Engineering an antibody against the PRC barrel domain of RimM

The target is the PRC barrel domain of ribosome maturation factor RimM from Gluconacetobacter diazotrophicus: QDEFYFTDLIGMDVRAQGTDAPLGRVLVVHDYGAGVSLELGGQGHAPLILPFTRACFPVVDVAAGRIEAVLPDEIEVQGDLSD

The starting design is an antibody Fv: VH: QVQLVQSEAEVKKPGSSVKVSCKASGGLFSNSSISWVRQAPGQGLEWMGGIILIFDKINYAQKFQGRVTITADKSTSTAYMELSSLRSEDTAVYYCAREEWGTVSDSDDDYDYWGQGTLVTVSS VL: DIQMTQSPSSLSASVGDRVTITCRASQSILSSLNWYQQKPGKAPKLLIYAASKLESGVPSRFSGSGSGTDFTLTISSLQPEDFATYYCQQELTFPYTFGQGTKVEIK

Predicted structure:
Amino acid sequence: QDEFYFTDLIGMDVRAQGTDAPLGRVLVVHDYGAGVSLELGGQGHAPLILPFTRACFPVVDVAAGRIEAVLPDEIEVQGDLSD
Amino acid sequence: QVQLVQSEAEVKKPGSSVKVSCKASGGLFSNSSISWVRQAPGQGLEWMGGIILIFDKINYAQKFQGRVTITADKSTSTAYMELSSLRSEDTAVYYCAREEWGTVSDSDDDYDYWGQGTLVTVSS
Amino acid sequence: DIQMTQSPSSLSASVGDRVTITCRASQSILSSLNWYQQKPGKAPKLLIYAASKLESGVPSRFSGSGSGTDFTLTISSLQPEDFATYYCQQELTFPYTFGQGTKVEIK
Repeated sequence: QDEFYFTDLIGMDVRAQGTDAPLGRVLVVHDYGAGVSLELGGQGHAPLILPFTRACFPVVDVAAGRIEAVLPDEIEVQGDLSD
Repeated sequence: QVQLVQSEAEVKKPGSSVKVSCKASGGLFSNSSISWVRQAPGQGLEWMGGIILIFDKINYAQKFQGRVTITADKSTSTAYMELSSLRSEDTAVYYCAREEWGTVSDSDDDYDYWGQGTLVTVSS
Repeated sequence: DIQMTQSPSSLSASVGDRVTITCRASQSILSSLNWYQQKPGKAPKLLIYAASKLESGVPSRFSGSGSGTDFTLTISSLQPEDFATYYCQQELTFPYTFGQGTKVEIK
């Protein structure tokens, strides 16, 4: 049966749709009231926070352990300047 | 195929409540979001609230805050919207709309479905 | 709340015309914009999601463009069955607001 919870997303592999380029894994699910964001990273990837919308994440497949993302043109990479 | 079937039309008195059901068949209910949208006679579409079922994240439009309650029962694949303290201006067709997230095994991953609408008439 | 403003409110056009409807968001919604078609007495039908992606089964004469705050729905060659009201909707930030609609009438 297809049961899952938002904690099942943590650790899932995230790939860019179209290119299949790895974007890291889900590290954190952020709920900021007016929406939800996923924080991606790990394995040498810079942290990246994307809004959890159908536009940014067209594929969410818990059974396959796979998420596909589309980077918006205007997104600022989180943590890029934090060091 | 995914279908959304809503409960039947209702006539309600001012000050009462209405609860509209929206039963989904087909697809992965938990891998979707449900929105409630109403349309008063001759007017446009108005988003009332919705639920992202992946997170059980519920949000309401500010206009309806305190009067609307959205719930879902994953075991029956049914969403509900209850609107309380009804007024005559709440007379409208109420729609549920479902957006499914894609999966790797389902190459046709863009399913968006609307219920048939439920007319709620508020009159004395 | 993000306000969505459509232009025009209504239009009349002939079969074969190119029709353009615009939608402006009060703040950036990235590409999180849907376009819907609604015919009288029917539920809305999704045409375009993510600003530019065509929903399955929608004729290729429909296209969407834009990002940020300014978006366009285009019907490249208007057909008699395209008589309807069209709505944009943002889906970035709750509440997921709709535009006021654009009624397209065919001569």

Heavy- and light-chain residues carry the prefixes H: and L:, target residues carry none, and numbering is sequential along each chain. All structures and binding outcomes here are computed, not measured.

The site centres on Phe52. On one side, H:Phe55 fills a hydrophobic patch formed by Phe6, Leu9, Val29, Val36 and Phe52. On the other, H:Trp101 lies against Phe52, Thr53, Arg54, Phe57 and Val60, while H:Gly102 forms backbone hydrogen bonds with Pro58 and Val60. Asp31 and Arg54 supply charge, and the light chain reaches Ala34, Gly35 and Pro72. Each trial modifies the best design so far, the incumbent.

Trial 1 makes H:Asn31Leu/Ile54Met/Lys57Ser/Trp101Phe, and predicted binding is reduced. H:Leu31 trades a hydrogen bond to the Val60 backbone for packing on Phe4, and H:Met54 leaves Phe52 for Tyr5 and Leu9. H:Ser57 replaces a salt bridge to Asp31 with a hydrogen bond, while H:Phe101 retains only Phe52. A looser hold around Phe52 and Val60 may outweigh the new contacts.

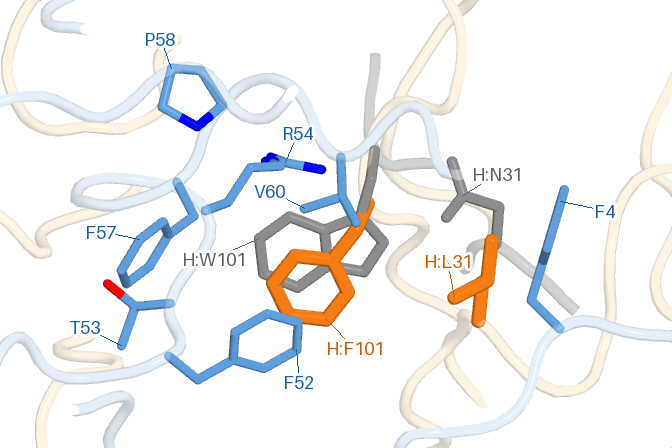
H:Trp101Phe and H:Asn31Leu near Phe4, Phe52 and Val60, with old side chains gray, new ones orange and target residues blue. The close-ups each come from a single predicted structure, whose polar contacts are dashed; a bond that most other predictions lack is treated as absent in the text.

Trial 2, H:Ser30Leu/Lys57Asp/Glu100Trp, is predicted to be strongly deleterious. The complex cannot be modelled reliably, so its contacts are unknown. H:Ser30 and H:Glu100 have little contact to lose, but H:Lys57 pairs with Asp31, and an aspartate in its place could repel that carboxylate.

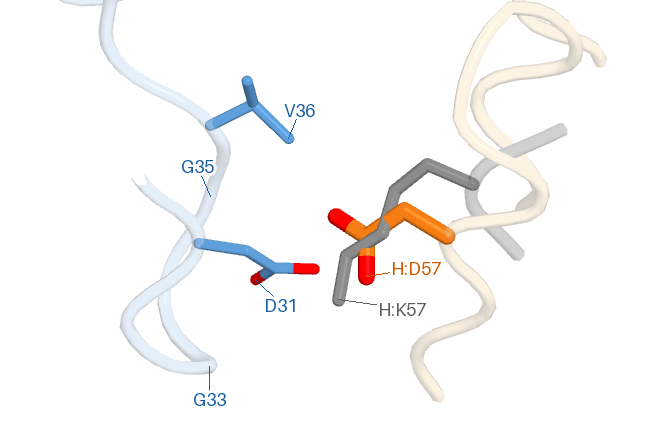
H:Lys57Asp beside Asp31, Gly33 and Val36.

Trial 3 introduces H:Ser30Ile/Lys57Ser/Trp101Phe/Tyr111Leu, and predicted affinity increases. H:Ile30 packs against Glu3 and Phe4, where serine has no lasting contact, and H:Leu111 rests on Arg54, which tyrosine only grazes. H:Leu28 also meets Phe4, and H:Ile52 settles onto Val36 and Phe52. H:Ser57 hydrogen bonds to Asp31, and H:Phe101 keeps Phe52, Thr53 and Val60. The added nonpolar packing apparently more than repays the lost salt bridges of H:Lys57 and H:Glu99, although no single mutation can be credited. This design becomes the incumbent.

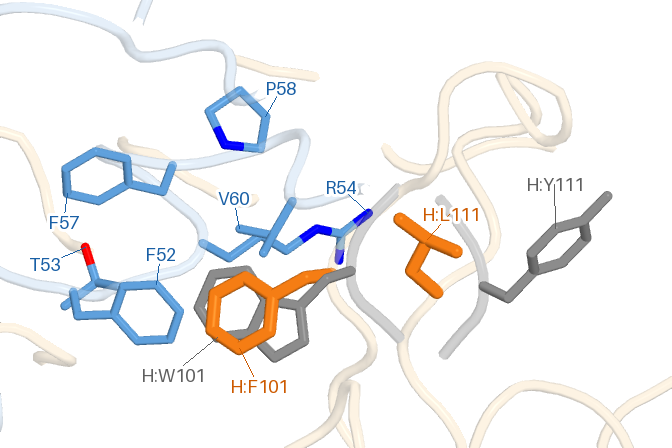
H:Trp101Phe and H:Tyr111Leu with Phe52, Arg54 and Val60.

With H:Ile30Asn/Glu99Tyr/Asp112Trp and L:Leu30Phe, trial 4 is predicted to bind much more weakly. H:Asn30 hydrogen bonds to the Phe4 backbone but gives up the packing of isoleucine, and H:Leu28 also leaves Phe4. H:Tyr99 stays on Arg54 and H:Trp112 hardly reaches it, while H:Leu111 loses its hold there. L:Phe30 adds contact with Glu74, seemingly too little to offset these losses.

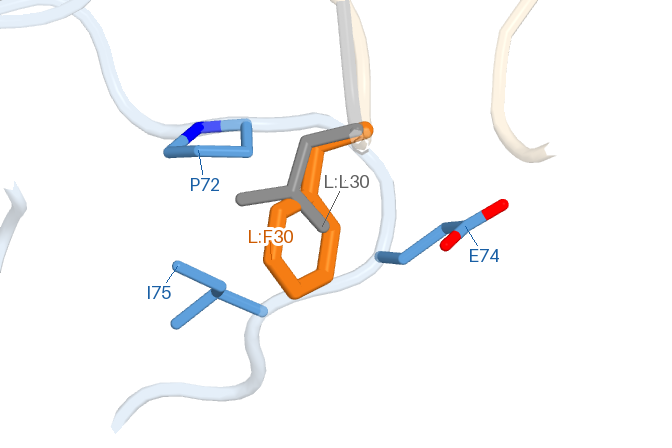
L:Leu30Phe beside Pro72, Glu74 and Ile75.

Trial 5 combines H:Ile54Met/Glu99Met with L:Phe94Asn, and predicted affinity decreases sharply. H:Ile54 contacts Phe4, Phe6 and Phe52, whereas methionine reaches only Leu9. L:Asn94 adds a hydrogen bond to Ala34 but loses the ring's contact with Gly35, and H:Met99 remains on Arg54. Lost packing at H:54 and L:94 is a plausible cause.

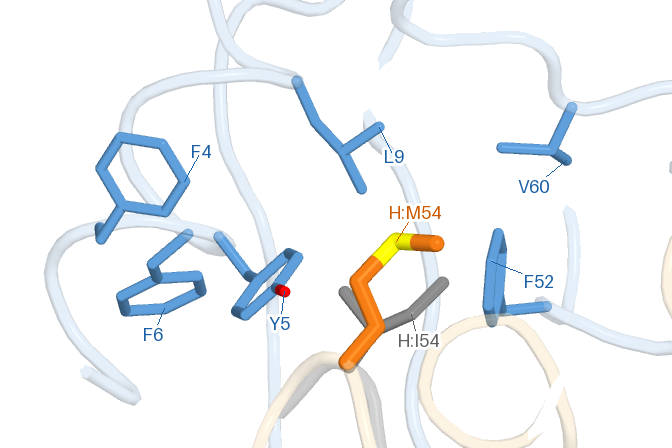
H:Ile54Met among Phe4, Phe6, Leu9 and Phe52.

Trial 6, H:Glu99Gln/Phe101Trp/Asp112Ser, is predicted to boost binding. The restored tryptophan packs against Phe52, Phe57 and Val60 and hydrogen bonds to the Phe57 backbone, which a phenyl ring, lacking the indole NH, cannot do. H:Gln99 stays on Arg54, and H:Ser112 gives up only a glancing contact with it. Tryptophan offers the clearest explanation, though removing two negative charges may also matter. All three mutations pass into the new incumbent.

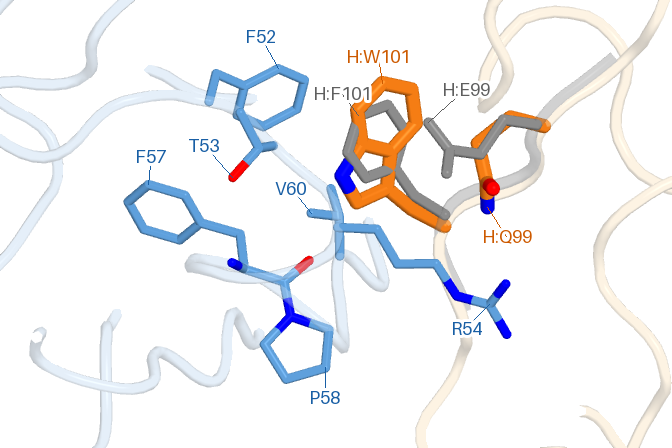
H:Phe101Trp and H:Glu99Gln with Phe52, Arg54, Phe57 and Val60.

In trial 7, H:Phe55Pro/Asn59Lys/Gly102Glu and L:Ser32Thr greatly reduce predicted binding. Proline vacates the hydrophobic patch, and H:Ile52 and H:Ile54 lose Phe52 as well, suggesting that the whole loop is disturbed. H:Glu102 touches Val59 but loses the backbone bond to Pro58. A salt bridge from H:Lys59 to Asp31 and packing of L:Thr32 on Thr53 and Ala55 do not compensate.

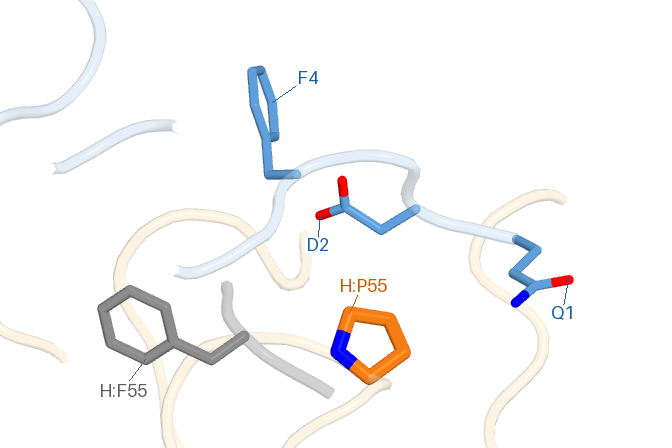
H:Phe55Pro near Gln1, Asp2 and Phe4, with the old binder superimposed on the new pose.

Trial 8 makes H:Asp56Leu/Trp101Phe and L:Gln27Leu/Glu91Asn, and predicted affinity decreases. H:Phe101 gains Thr53 but loses both the packing and the hydrogen bond at Phe57. The other three positions have little or no target contact before or after, so the result points toward the indole without isolating it.

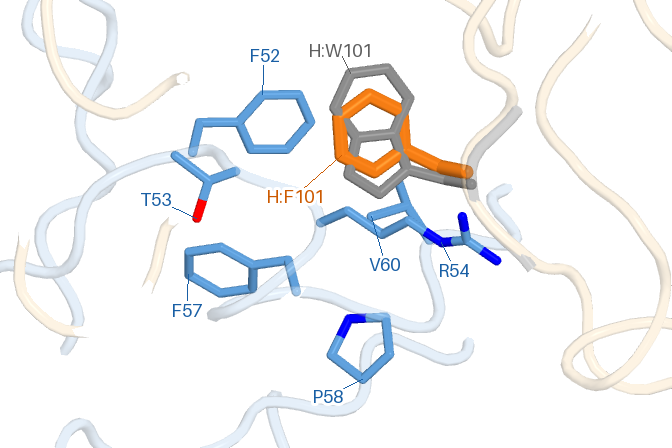
H:Trp101Phe with Phe52, Thr53, Phe57 and Val60.

Trial 9, H:Ile52Leu/Trp101Phe/Leu111Phe, is predicted to diminish binding. H:Leu52 keeps Val36 and Phe52, and H:Phe111 keeps Arg54. However, H:Gln99 comes away from Arg54, and H:Phe101 exchanges Phe57 for Thr53 and Arg54, which appears to be a poor trade.

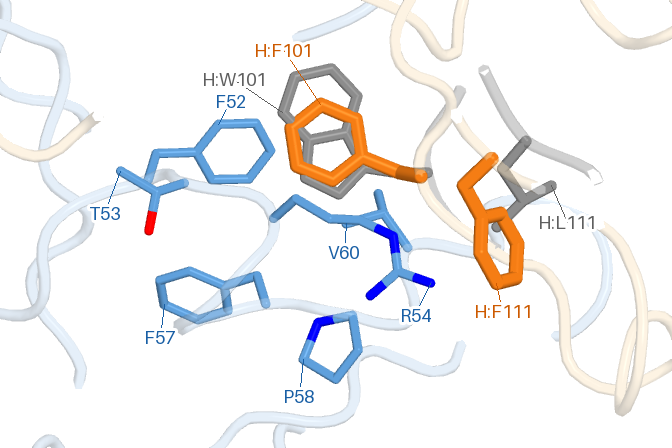
H:Trp101Phe and H:Leu111Phe with Thr53, Arg54 and Phe57.

Trial 10 pairs H:Phe55Ile/Ser57Arg with L:Leu30Pro and is predicted to be strongly deleterious. H:Ile55 still reaches Leu9, Val36 and Phe52 but misses Phe6 and Val29, suggesting that the patch needs breadth as well as hydrophobicity. H:Arg57 merely brushes Asp31 despite its complementary charge, and L:Pro30 loses Pro72. The hydrogen bonds from H:Asn31 and H:Trp101 also disappear.

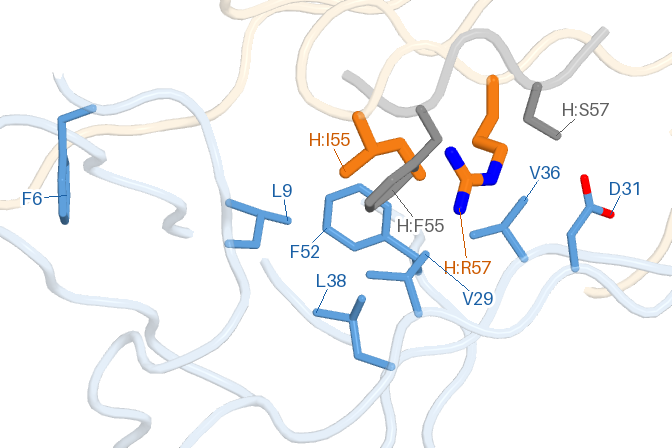
H:Phe55Ile and H:Ser57Arg among Phe6, Leu9, Val29, Asp31 and Phe52.

Trial 11 introduces H:Ile34Val/Ile54Met/Trp101Phe/Leu111Phe, and predicted binding is reduced. H:Val34 lies outside the interface. H:Met54 gains Phe4 and Leu9 but leaves Phe52, and H:Phe101 again lacks Phe57. Although H:Phe111 stays on Arg54, the arginine loses its packing with L:Tyr49 and its salt bridge with L:Glu55. Any of these losses could contribute.

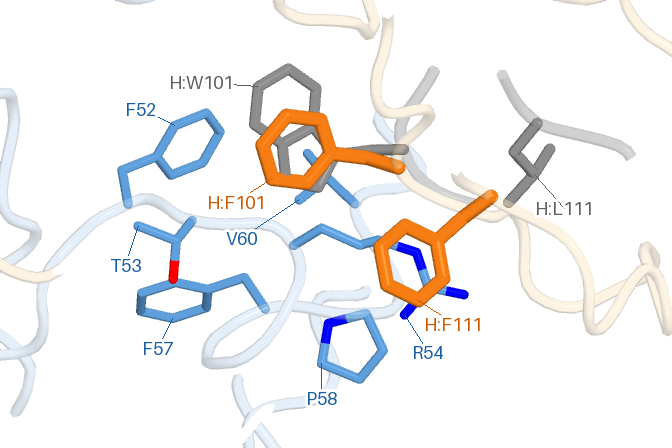
H:Trp101Phe and H:Leu111Phe near Phe52, Arg54 and Val60.

Trial 12, carrying H:Trp101Phe/Leu111Tyr and L:Ser32Asn/Phe94Asn, is predicted to bind far more weakly. H:Tyr111 gains a hydrogen bond to Arg54, and L:Asn32 remains peripheral. L:Asn94 bonds to Gly33 but loses Gly35 and the backbone pairing with Ala34. The Phe57 contacts and the bond from H:Asn31 to Val60 go too, so the large drop may reflect losses on both chains.

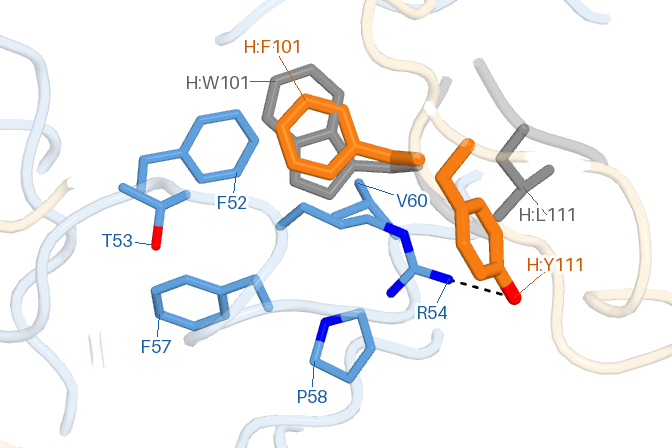
H:Trp101Phe and H:Leu111Tyr with Phe52, Arg54 and Phe57.

In trial 13, H:Leu53Val/Ser57Gln and L:Thr93Ala decrease predicted affinity. H:Gln57 hydrogen bonds to Asp31 just as serine does, H:Val53 stays off the target, and L:Ala93 still only skims Ala34. The contacts do not explain this result.

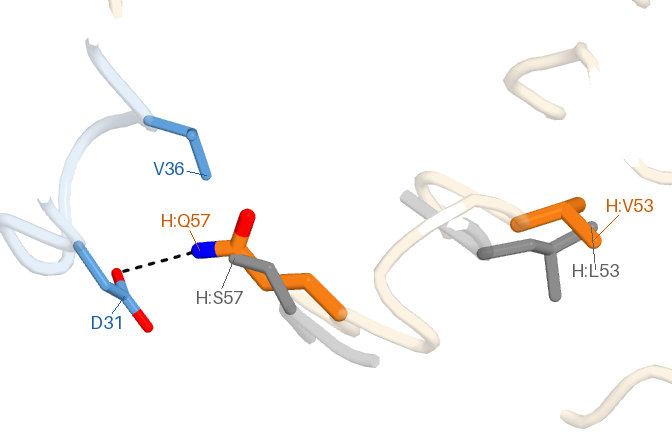
H:Ser57Gln and H:Leu53Val with Asp31 and Val36.

Trial 14 joins H:Asn59Ile to L:Ser32Asn/Glu55Leu/Phe94Ile, and predicted binding is greatly reduced. L:Leu55 cannot form the salt bridge to Arg54, and L:Ile94 keeps Ala34 but loses Gly35. H:Ile59 sheds only a faint contact with Gly33, while L:Asn32 gains a hydrogen bond to Thr53. The missing charge and ring are the likeliest causes.

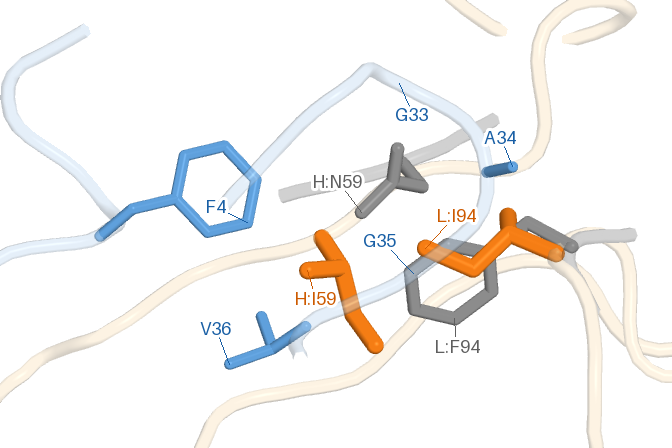
L:Phe94Ile and H:Asn59Ile beside Gly33, Ala34 and Gly35.

Trial 15, H:Ile54Leu/Trp101Phe/Leu111Arg, is predicted to be deleterious. H:Leu54 moves from Phe6 and Phe52 to Leu9; since leucine and isoleucine are isomers, shape probably matters here. H:Arg111 maintains packing on Arg54 but brings like charges together, and H:Phe101 once more loses Phe57.

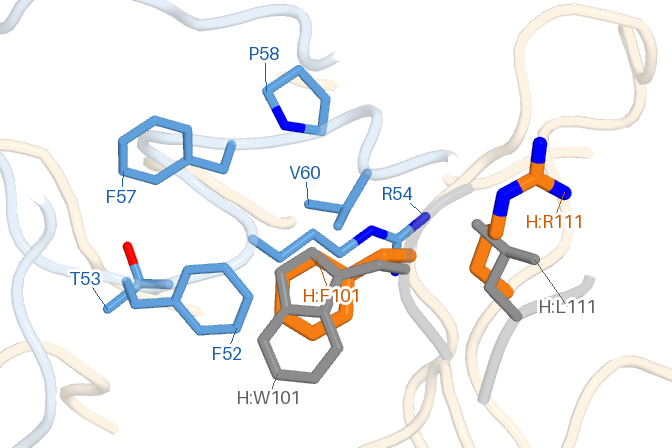
H:Trp101Phe and H:Leu111Arg with Phe52, Arg54 and Phe57.

Trial 16 makes H:Trp101Tyr and L:Gln27Ser/Leu30His/Glu91Thr, which are predicted to diminish binding. H:Tyr101 hydrogen bonds to the Phe52 backbone and adds packing on Thr53 and Arg54, but leaves Phe57. L:His30 keeps Pro72 and bonds to Glu74, while the other two positions have little or no contact. An aromatic donor apparently does not suffice at H:101; where it reaches may matter as well.

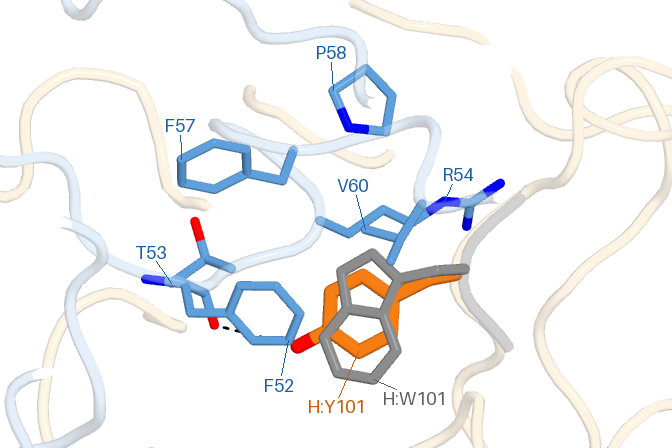
H:Trp101Tyr with Phe52, Thr53, Phe57 and Val60.

The best design is therefore that of trial 6, which is predicted to bind more tightly than the start, through a confidently modelled interface. Its net mutations are H:Ser30Ile/Lys57Ser/Glu99Gln/Tyr111Leu/Asp112Ser: VH: QVQLVQSEAEVKKPGSSVKVSCKASGGLFINSSISWVRQAPGQGLEWMGGIILIFDSINYAQKFQGRVTITADKSTSTAYMELSSLRSEDTAVYYCARQEWGTVSDSDDDLSYWGQGTLVTVSS VL: DIQMTQSPSSLSASVGDRVTITCRASQSILSSLNWYQQKPGKAPKLLIYAASKLESGVPSRFSGSGSGTDFTLTISSLQPEDFATYYCQQELTFPYTFGQGTKVEIK

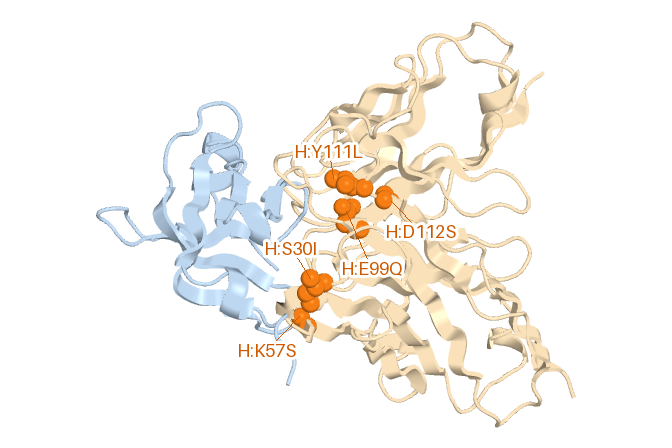
The final complex, with the target pale blue, the binder pale orange and side chains that differ from the start as orange spheres.

Because mutations always come in groups, preferences at single positions remain inferences. The predictions favor a closely fitted hydrophobic core around Phe52: a broad phenyl ring at H:55, isoleucine at H:54, an aliphatic side chain at H:52, and tryptophan at H:101 to reach Phe57. Phenylalanine at H:101 appears in one improved design, but every replacement of the restored tryptophan accompanies weaker predicted binding. H:Asn31 and H:Gly102 hold the target backbone at Val60.

Around this core, the predictions favor nonpolar packing by H:Ile30 on Phe4, L:Phe94 on Ala34 and Gly35, and L:Leu30 on Pro72. Arg54 suits neutral packing from H:Gln99 and H:Leu111 with a countercharge from L:Glu55, whereas a small serine at H:57 suffices for Asp31. They disfavor shrinking the aromatic anchors, putting proline at contact positions, placing like charges beside Asp31 or Arg54, and trading fitted packing for an extra peripheral hydrogen bond.